# Substitutions in a minibinder against a MurR/RpiR family regulator

The starting design is a 65-residue, three-helix minibinder directed at a MurR/RpiR family transcriptional regulator from Catenibacterium, of which the sequence here may be one domain.

Target sequence: MLEFTYSQVESLNETEAYVYNYVVKNTKEVLNESIRELANDTHVSTATVMRFCKKMGCEGFTELEYRLKESEEMQETKEDNVADQFGYHCIL

Starting design: SPESELSPGISREQYELARAMARLNARKLGMGPRAAIEFVASILSPRQRRRFLELSPEIEAELRQ

Structure prediction before any mutation:
């Protein structure tokens, strides 16, 4: 999720776009979820979550969570250096 | 390059992704153009948000077409 191309975002259908928006808004929660839990929270199938991951350049959900964790670690590092400067997604 | 001159607040690449997300929100999720832009702004850092919103009238005009 950290670095997407324009064409990757444009490739999402309506259902996948909803998953994308949920993930970017709820990154910390998603880091603690299984693929089934994410699917439930977004009202889609696990197959849909997997297709979303692949469209965004991940091999699957495990890689998606890895990239999200890296994003959170960068956010935490910046908060240590400059308090309250970041909302999130410096690498959107 | 001209593309790197968006300002220190947001890189060209970050701006293009934020704009694509606003377009996704408006066109595939049915959000109004201003709402689509504000959603994206809400997940940006304060520095990126300020610059993105300064550029947003151009994005809003695109989305209204």
């Amino acid at each position: 999720m950290l670095e997407f191309t324009y064409s990757q975002v444009e490739s999402l259908n309506e259902t996948e776009a909803y998953v994308y928006n949920y993930v970017v808004k709820n990154t910390k929660e998603v880091l603690n979820e299984s693929i089934r839990e994410l699917a439930n929270d977004t009202h889609v199938s696990t197959a849909t979550v997997m297709r979303f991951c692949k469209k965004m350049g991940c091999e699957g959900f495990t890689e998606l969570e890895y990239r999200l964790k890296e994003s959170e670690e960068m956010q935490e590092t910046k908060e240590d250096n400059v308090a309250d400067q970041f909302g999130y997604h410096c690498i959107l | 390059s001209p593309e790197s001159e968006l300002s220190p607040g947001i890189s060209r690449e970050q701006y293009e992704l934020a704009r694509a997300m606003a377009r996704l929100n408006a066109r595939k999720l049915g959000m109004g153009p201003r709402a689509a832009i504000e959603f994206v702004a809400s997940i940006l850092s304060p520095r990126q948000r300020r610059r993105f919103l300064e550029l947003s009238p151009e994005i809003e005009a695109e989305l209204r077409q």

All structures and binding outcomes described here are predicted, not measured.

Helix 1 of the binder lays Leu17, Ala20, Met21, Leu24 and Leu29 on a largely hydrophobic surface that includes target Tyr6, Val9, Ala17 and Tyr20. Binder Arg23 forms a salt bridge with target Glu10, Asn25 hydrogen-bonds to target Asn21, and Lys28 to the target backbone. From helix 2 and the following loop, binder Phe39, Ile43 and Leu44 together cover target Asn21, Val24, Lys25, His89 and Leu92. Below, residues belong to the binder unless assigned to the target.

## Trial 1: p.Arg23Asp/p.Leu44Phe

With p.Arg23Asp/p.Leu44Phe, the binder is predicted to grip the target worse, so the starting sequence remains the working design. Aspartate puts a like charge where Arg23 pairs with target Glu10, and phenylalanine enlarges the loop residue resting on target Leu92. Repulsion or crowding could be responsible, but the variant cannot be placed reliably.

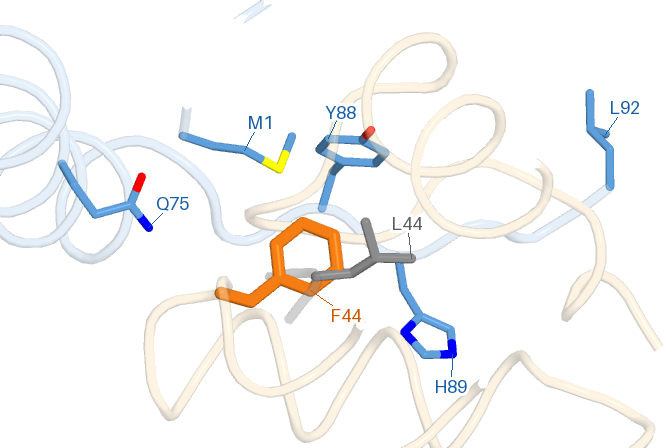
The p.Leu44Phe site near target Tyr88, His89 and Leu92, with the old side chain gray, the new one orange and target residues blue. In every panel, a dashed line is a polar contact in that particular model; some don't hold up in repeat predictions, and the text doesn't count them.

## Trial 2: p.Ile43Asn/p.Gln48Ser

Once p.Ile43Asn/p.Gln48Ser is introduced, the binder is expected to bind far more loosely. Ile43 sits against target Val24, His89 and Leu92, whereas Gln48 in helix 3 only grazes target Tyr88. No dependable pose emerges, though a polar amide plausibly suits the nonpolar site of Ile43 poorly.

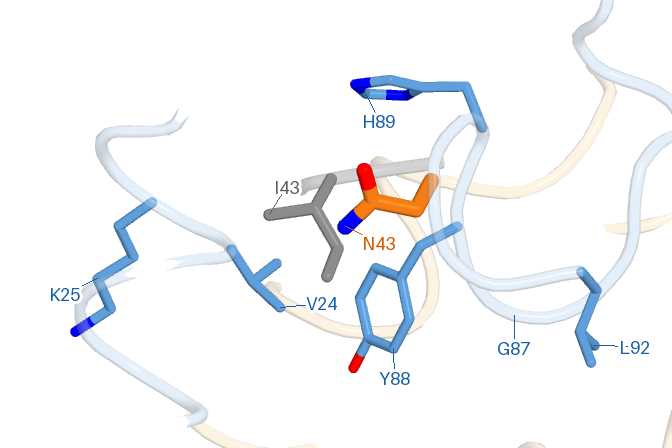
The p.Ile43Asn site with target Val24, Lys25, His89 and Leu92.

## Trial 3: p.Gln14Ala/p.Phe39Asn

With p.Gln14Ala/p.Phe39Asn, the modelled association seems to deteriorate. Position 14 loses a marginal contact with target Leu92, and Asn39 only brushes target Asn21 and Lys25, which the phenyl ring covers. Leu17 trades target Phe4 for target Tyr6, and target Asn21 gains contact with Leu29 but loses its hydrogen bond to Asn25. Thinner packing at position 39 may contribute to the decline.

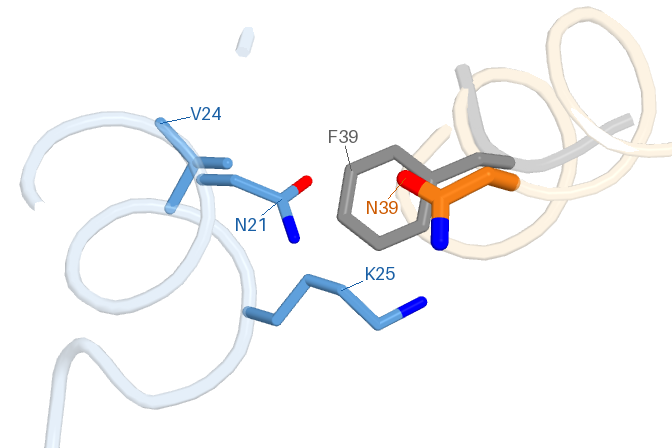
The p.Phe39Asn site with target Asn21, Val24 and Lys25.

## Trial 4: p.Leu17Arg/p.Ala18Arg

The predicted effect of p.Leu17Arg/p.Ala18Arg is weaker binding. Leu17 lies against target Phe4 and Leu92, and Ala18 just reaches the latter. The variant's placement is uncertain, but long, charged side chains are probably costly to bury in this hydrophobic patch.

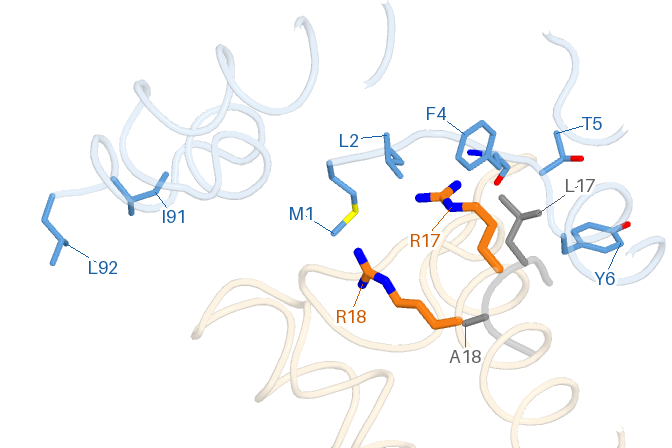
The p.Leu17Arg/p.Ala18Arg sites with target Phe4, Tyr6 and Leu92.

## Trial 5: p.Glu16Ile/p.Ala20Arg/p.Pro46Asp

Built from the working design, the p.Glu16Ile/p.Ala20Arg/p.Pro46Asp variant is predicted to be much the weaker binder. Glu16 only skims target Tyr6, as Pro46 does target Asp84 and Phe86, but Ala20 fits against target Tyr6 and Val9. Arginine may be too large for that space, although no trustworthy pose confirms it.

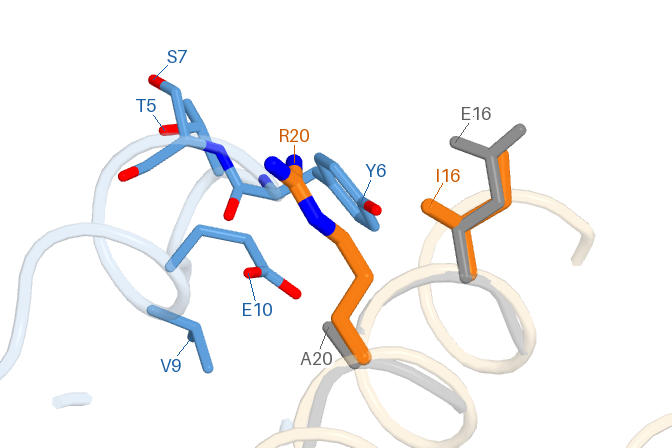
The p.Glu16Ile/p.Ala20Arg sites with target Tyr6, Val9 and Glu10, the variant superposed on the earlier design's pose.

## Trial 6: p.Leu24Phe/p.Arg49Gln

The binder with p.Leu24Phe/p.Arg49Gln is computed to underperform the working design by a wide margin. Leu24 nestles among target Val9, Leu12 and Ala17, while Arg49 has no stable partner on the target. The variant finds no clear binding mode, perhaps because a rigid ring fits badly where leucine sits.

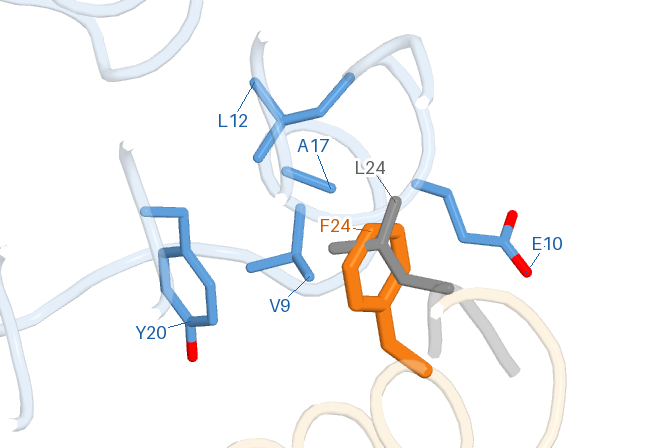
The p.Leu24Phe site with target Val9, Leu12 and Ala17.

## Trial 7: p.Leu17Phe/p.Phe39Val/p.Ile43Leu

With p.Leu17Phe/p.Phe39Val/p.Ile43Leu, the predicted grip is far worse. All three residues stay hydrophobic, but their shapes change opposite target Phe4, Asn21 and Val24, respectively, and the complex becomes ill-defined. Hydrophobicity alone appears insufficient, though no single substitution can be blamed.

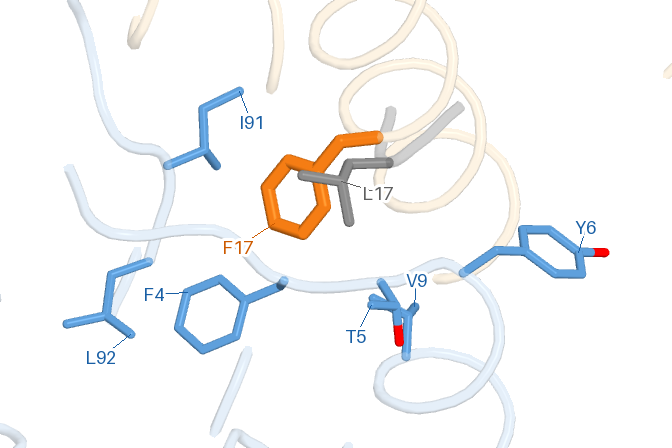
The p.Leu17Phe site with target Phe4, Tyr6, Val9 and Leu92.

## Trial 8: p.Glu16Leu/p.Arg34Glu

Once p.Glu16Leu/p.Arg34Glu is introduced, the binder is predicted to bind more tightly, and it becomes the working design. Leu16 packs against target Tyr6, which glutamate hardly reaches, while position 34 in helix 2 makes no lasting target contact in either form. A nonpolar side chain covering the aromatic ring is the likelier explanation, although a charge effect from Glu34 is not excluded.

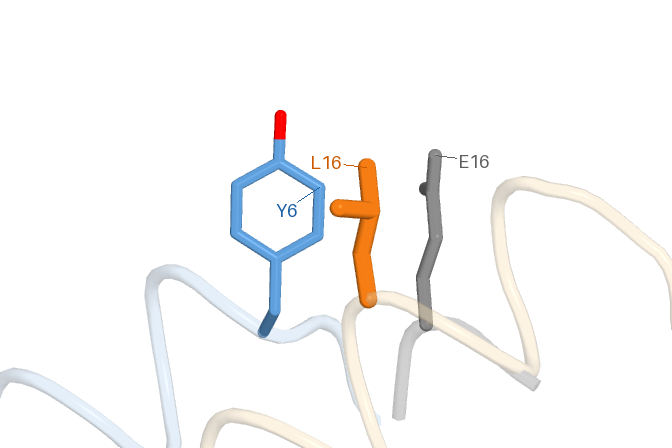
The p.Glu16Leu site with target Tyr6.

## Trial 9: p.Ser1Gly/p.Leu16Glu

With p.Ser1Gly/p.Leu16Glu, the computed association seems to deteriorate. Position 1 stays off the interface, while the restored glutamate again only grazes target Tyr6, and Ala20 loses contact with target Val9. Because Glu34 is retained, this supports a contribution from Leu16, though Gly1 keeps the test from being clean.

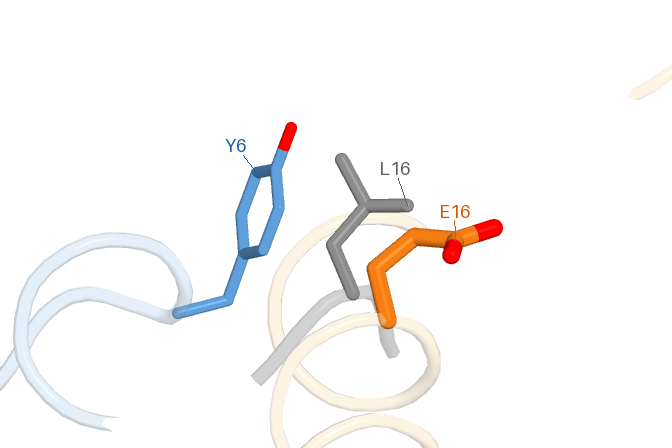
The p.Leu16Glu site with target Tyr6.

## Trial 10: p.Ala20His/p.Leu44Trp

The expected effect of p.Ala20His/p.Leu44Trp is much weaker binding. In the working design, Ala20 is surrounded by target Tyr6, Val9 and Glu10, and Leu44 no longer has a steady partner. The variant cannot be docked with confidence. As in trial 5, crowding at position 20 is plausible, but the bulky tryptophan may also matter.

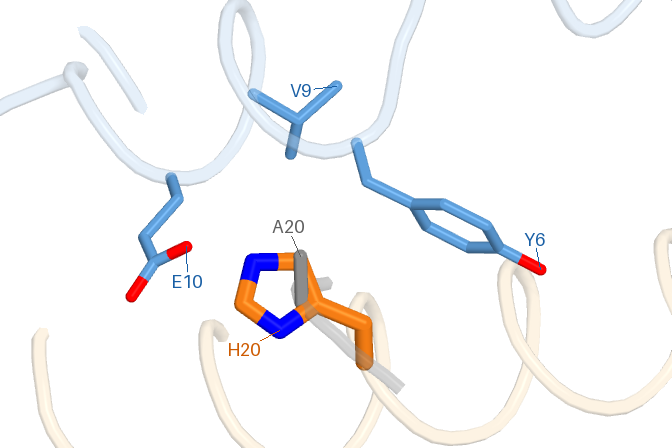
The p.Ala20His site with target Tyr6, Val9 and Glu10.

## Trial 11: p.Glu5Ala/p.Arg12Glu

Derived from the working design, the p.Glu5Ala/p.Arg12Glu variant is predicted to be the weaker binder. Neither loop position 5 nor position 12 in helix 1 engages the target, before or after. Ala20 loses its packing on target Val9, but the contacts do not explain why.

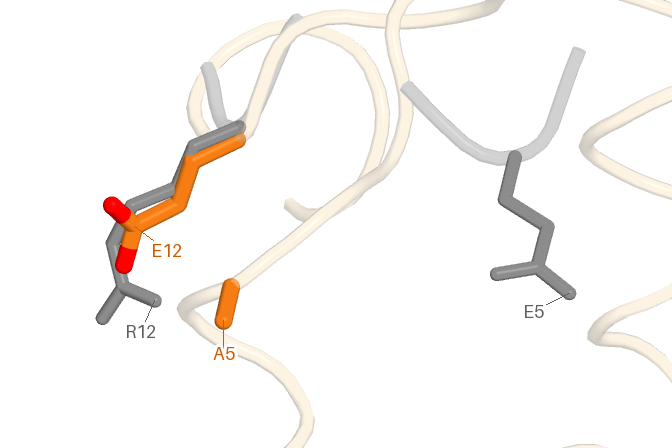
The p.Glu5Ala/p.Arg12Glu sites, with the old binder superposed on the new pose and no target residue near enough to draw.

## Trial 12: p.Gln14Glu/p.Ala18Leu

The binder with p.Gln14Glu/p.Ala18Leu is predicted to outbind the working design, and replaces it. Position 14 gives up its faint contact with target Leu92, while Leu18 packs on that residue, which Ala18 by now does not steadily reach. The longer aliphatic chain may supply hydrophobic contact without the charge of the arginine in trial 4, although its effect is not separated from that of Glu14.

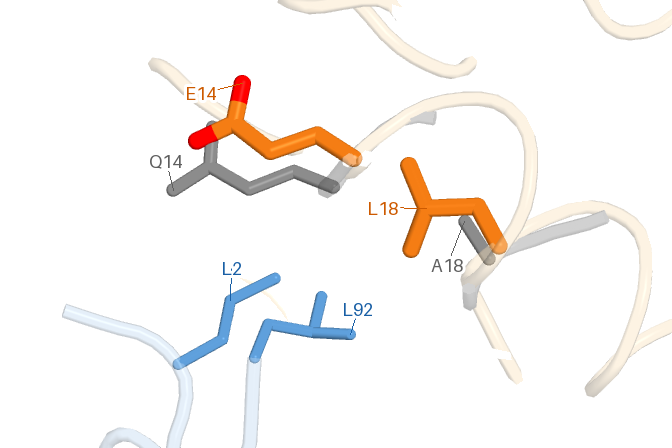
The p.Gln14Glu/p.Ala18Leu sites with target Leu2 and Leu92.

## Trial 13: p.Glu14Leu/p.Phe39Met

With p.Glu14Leu/p.Phe39Met, the binder is modelled as gripping far worse. Glu14 has no persistent target contact, whereas Phe39 now rests on target Asn21 and Val24. Flexible methionine may replace the ring poorly, or leucine may disturb helix 1; without a credible pose, the cause stays open.

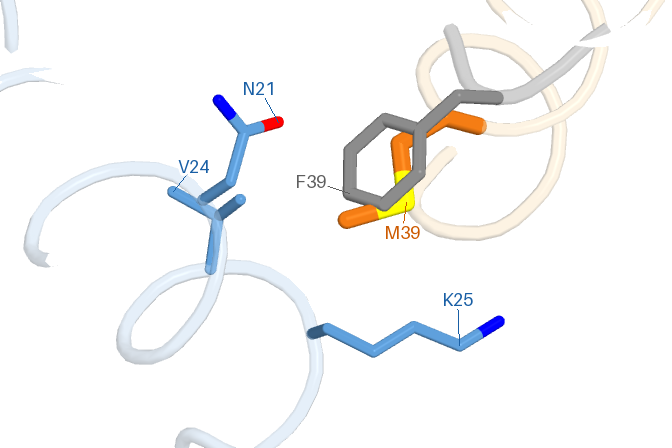
The p.Phe39Met site with target Asn21, Val24 and Lys25.

## Trial 14: p.Glu5Ala/p.Ile10Leu/p.Phe39Asp

Once p.Glu5Ala/p.Ile10Leu/p.Phe39Asp is introduced, the binder is expected to bind more tightly, and all three substitutions enter the working design. Loop positions 5 and 10 remain off the interface. Asp39 exchanges the ring's packing for a hydrogen bond to target Asn21 and a salt bridge with target Lys25. Charge pairing, unavailable to the similarly sized asparagine of trial 3, may explain the gain, though no variant isolates it.

Elsewhere, Lys28 gains packing on target Ala17 and Leu29 on target Asn21. Leu17 leaves target Leu92, and Ser42 loses a hydrogen bond to target Lys25.

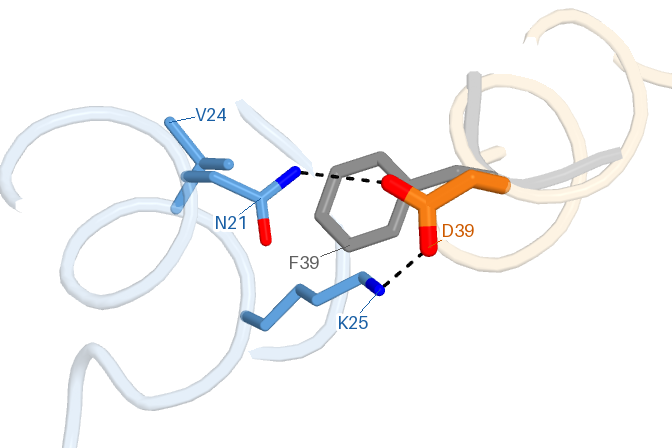
The p.Phe39Asp site with target Asn21, Val24 and Lys25.

## Trial 15: p.Leu17Gln/p.Asn25Met

With p.Leu17Gln/p.Asn25Met, the predicted association seems to deteriorate sharply. Glutamine brings a polar group to the contact between Leu17 and target Val9, while methionine cannot reproduce the hydrogen bond from Asn25 to target Asn21. Either mismatch could matter, and the variant's position on the target is unresolved.

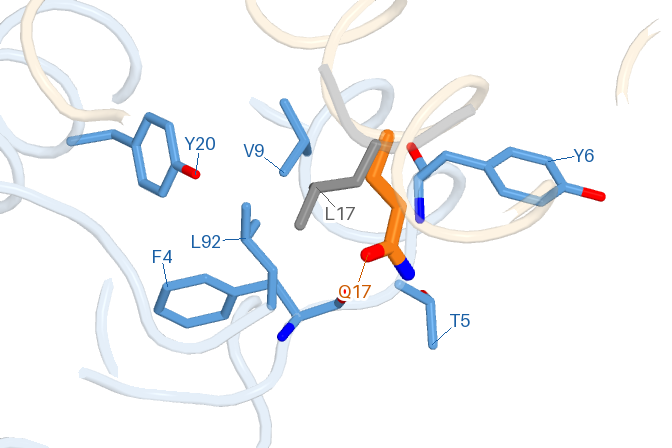
The p.Leu17Gln site with target Phe4, Tyr6 and Val9, the variant superposed on the earlier design's pose.

## Trial 16: p.Leu24Val/p.Glu38Asp/p.Leu63Ala

The computed effect of p.Leu24Val/p.Glu38Asp/p.Leu63Ala is far weaker binding. Val24 still meets target Val9, but both it and Lys28 lose target Ala17. Together with trial 6, this suggests that leucine is the size this site prefers. Positions 38 and 63 stay clear of the target, although changing them could affect the binder's own fold.

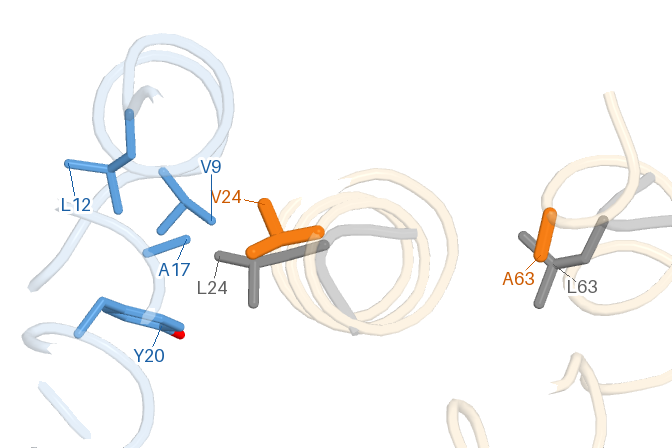
The p.Leu24Val/p.Leu63Ala sites, with target Val9, Leu12, Ala17 and Tyr20.

## Trial 17: p.Lys28Met/p.Ile43Gly/p.Arg47Asn

Made from the working design, the p.Lys28Met/p.Ile43Gly/p.Arg47Asn variant is predicted to be by far the weaker binder. Met28 keeps the packing on target Glu14 and Ala17 but lacks the amine that bonds to the backbone of target Leu12. Gly43 gives up target Val24, Lys25 and Cys90, and position 47 remains unengaged.

The binder shifts, perhaps because these anchors are gone. Met21 and Asp39 pick up target Tyr88, while Asn25 and Asp39 lose their hydrogen bonds to target Asn21.

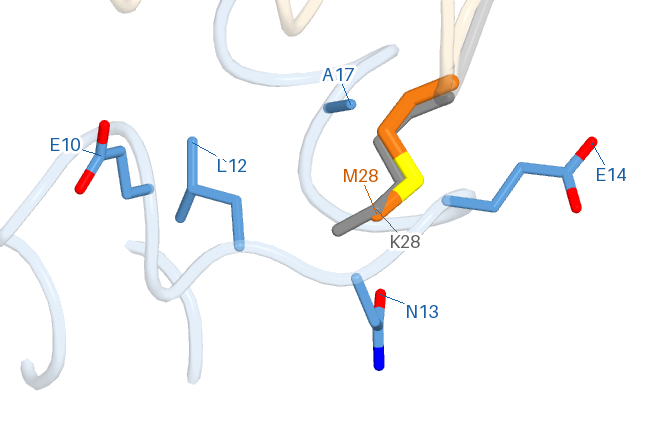
The p.Lys28Met site with target Leu12, Glu14 and Ala17.

## Trial 18: p.Leu17Glu/p.Asp39Leu/p.Gln48Leu

The binder with p.Leu17Glu/p.Asp39Leu/p.Gln48Leu is expected to underperform the working design severely. In a displaced pose, position 17 moves from target Val9 to target Leu92, Leu39 packs on target Val24 and Lys25 without aspartate's polar bonds, and position 48 stays peripheral. Met21 and Leu24 take over target Tyr6 from Leu16. A charge at a nonpolar site and a hydrocarbon at a polar one may together pull helix 1 out of register.

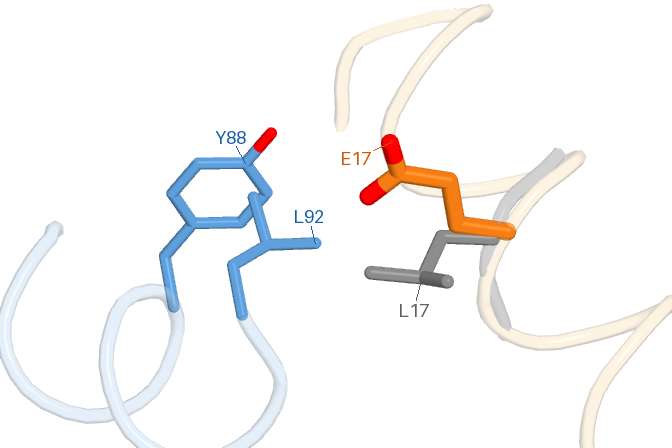
The p.Leu17Glu site with target Tyr88 and Leu92, the old binder superposed on the new pose.

## Trial 19: p.Met21Phe/p.Asp39Thr/p.Ser45His

With p.Met21Phe/p.Asp39Thr/p.Ser45His, the binder is predicted to grip far worse. Phenylalanine stiffens and enlarges the side chain facing target Tyr20, threonine removes the charge paired with target Lys25, and histidine replaces a loop serine that merely skirts target Val82. No reliable arrangement is obtained, so these effects cannot be separated.

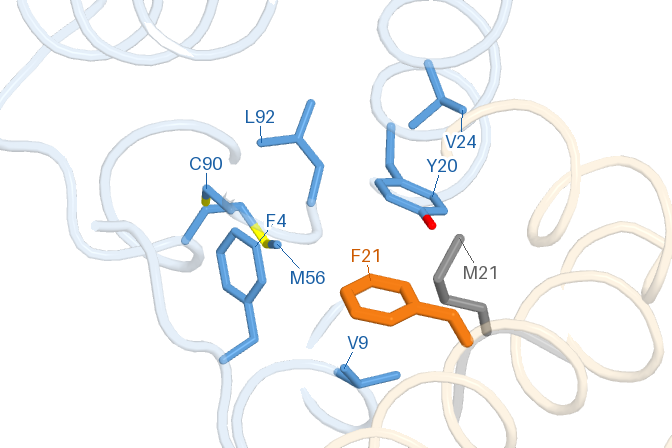
The p.Met21Phe site with target Phe4, Val9, Tyr20 and Val24.

## The resulting design

The best design overall comes from trial 14 and is predicted to bind far better than the start, with a confidently modelled interface. It carries p.Glu5Ala/p.Ile10Leu/p.Gln14Glu/p.Glu16Leu/p.Ala18Leu/p.Arg34Glu/p.Phe39Asp.

Final design: SPESALSPGLSREEYLLLRAMARLNARKLGMGPEAAIEDVASILSPRQRRRFLELSPEIEAELRQ

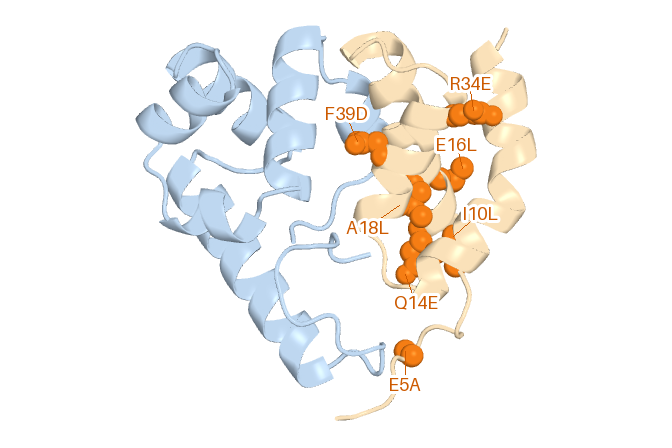
The whole final complex, with the target pale blue, the binder pale orange and side chains that differ from the start as orange spheres.

## What the target wants from a binder

Because every trial combines substitutions, preferences at single positions are inferences. Along helix 1, the predictions favor a closely fitted nonpolar face: Leu16 on target Tyr6, Leu17 on target Val9, a small Ala20 against both, a flexible Met21 on target Tyr20, and Leu24 spanning target Val9 and Ala17. Leu29, never varied, extends this face to target Tyr18, and Ile43 in helix 2 covers target Val24, Lys25 and Cys90. The role of Leu18 is less certain, since Glu14 is the residue packing on target Leu92 in the final model.

Around that core, the predictions favor matched polar partners: Arg23 for target Glu10, Lys28 for the backbone of target Leu12, Asn25 for target Asn21, and Asp39 for target Asn21 and Lys25. They disfavor variants with bulk at position 20, polar or aromatic residues at 17, a larger or smaller residue at 24, or a replacement for Ile43. Variants that give up those polar partners also fare worse, and at position 39 only aspartate accompanies a predicted gain over phenylalanine.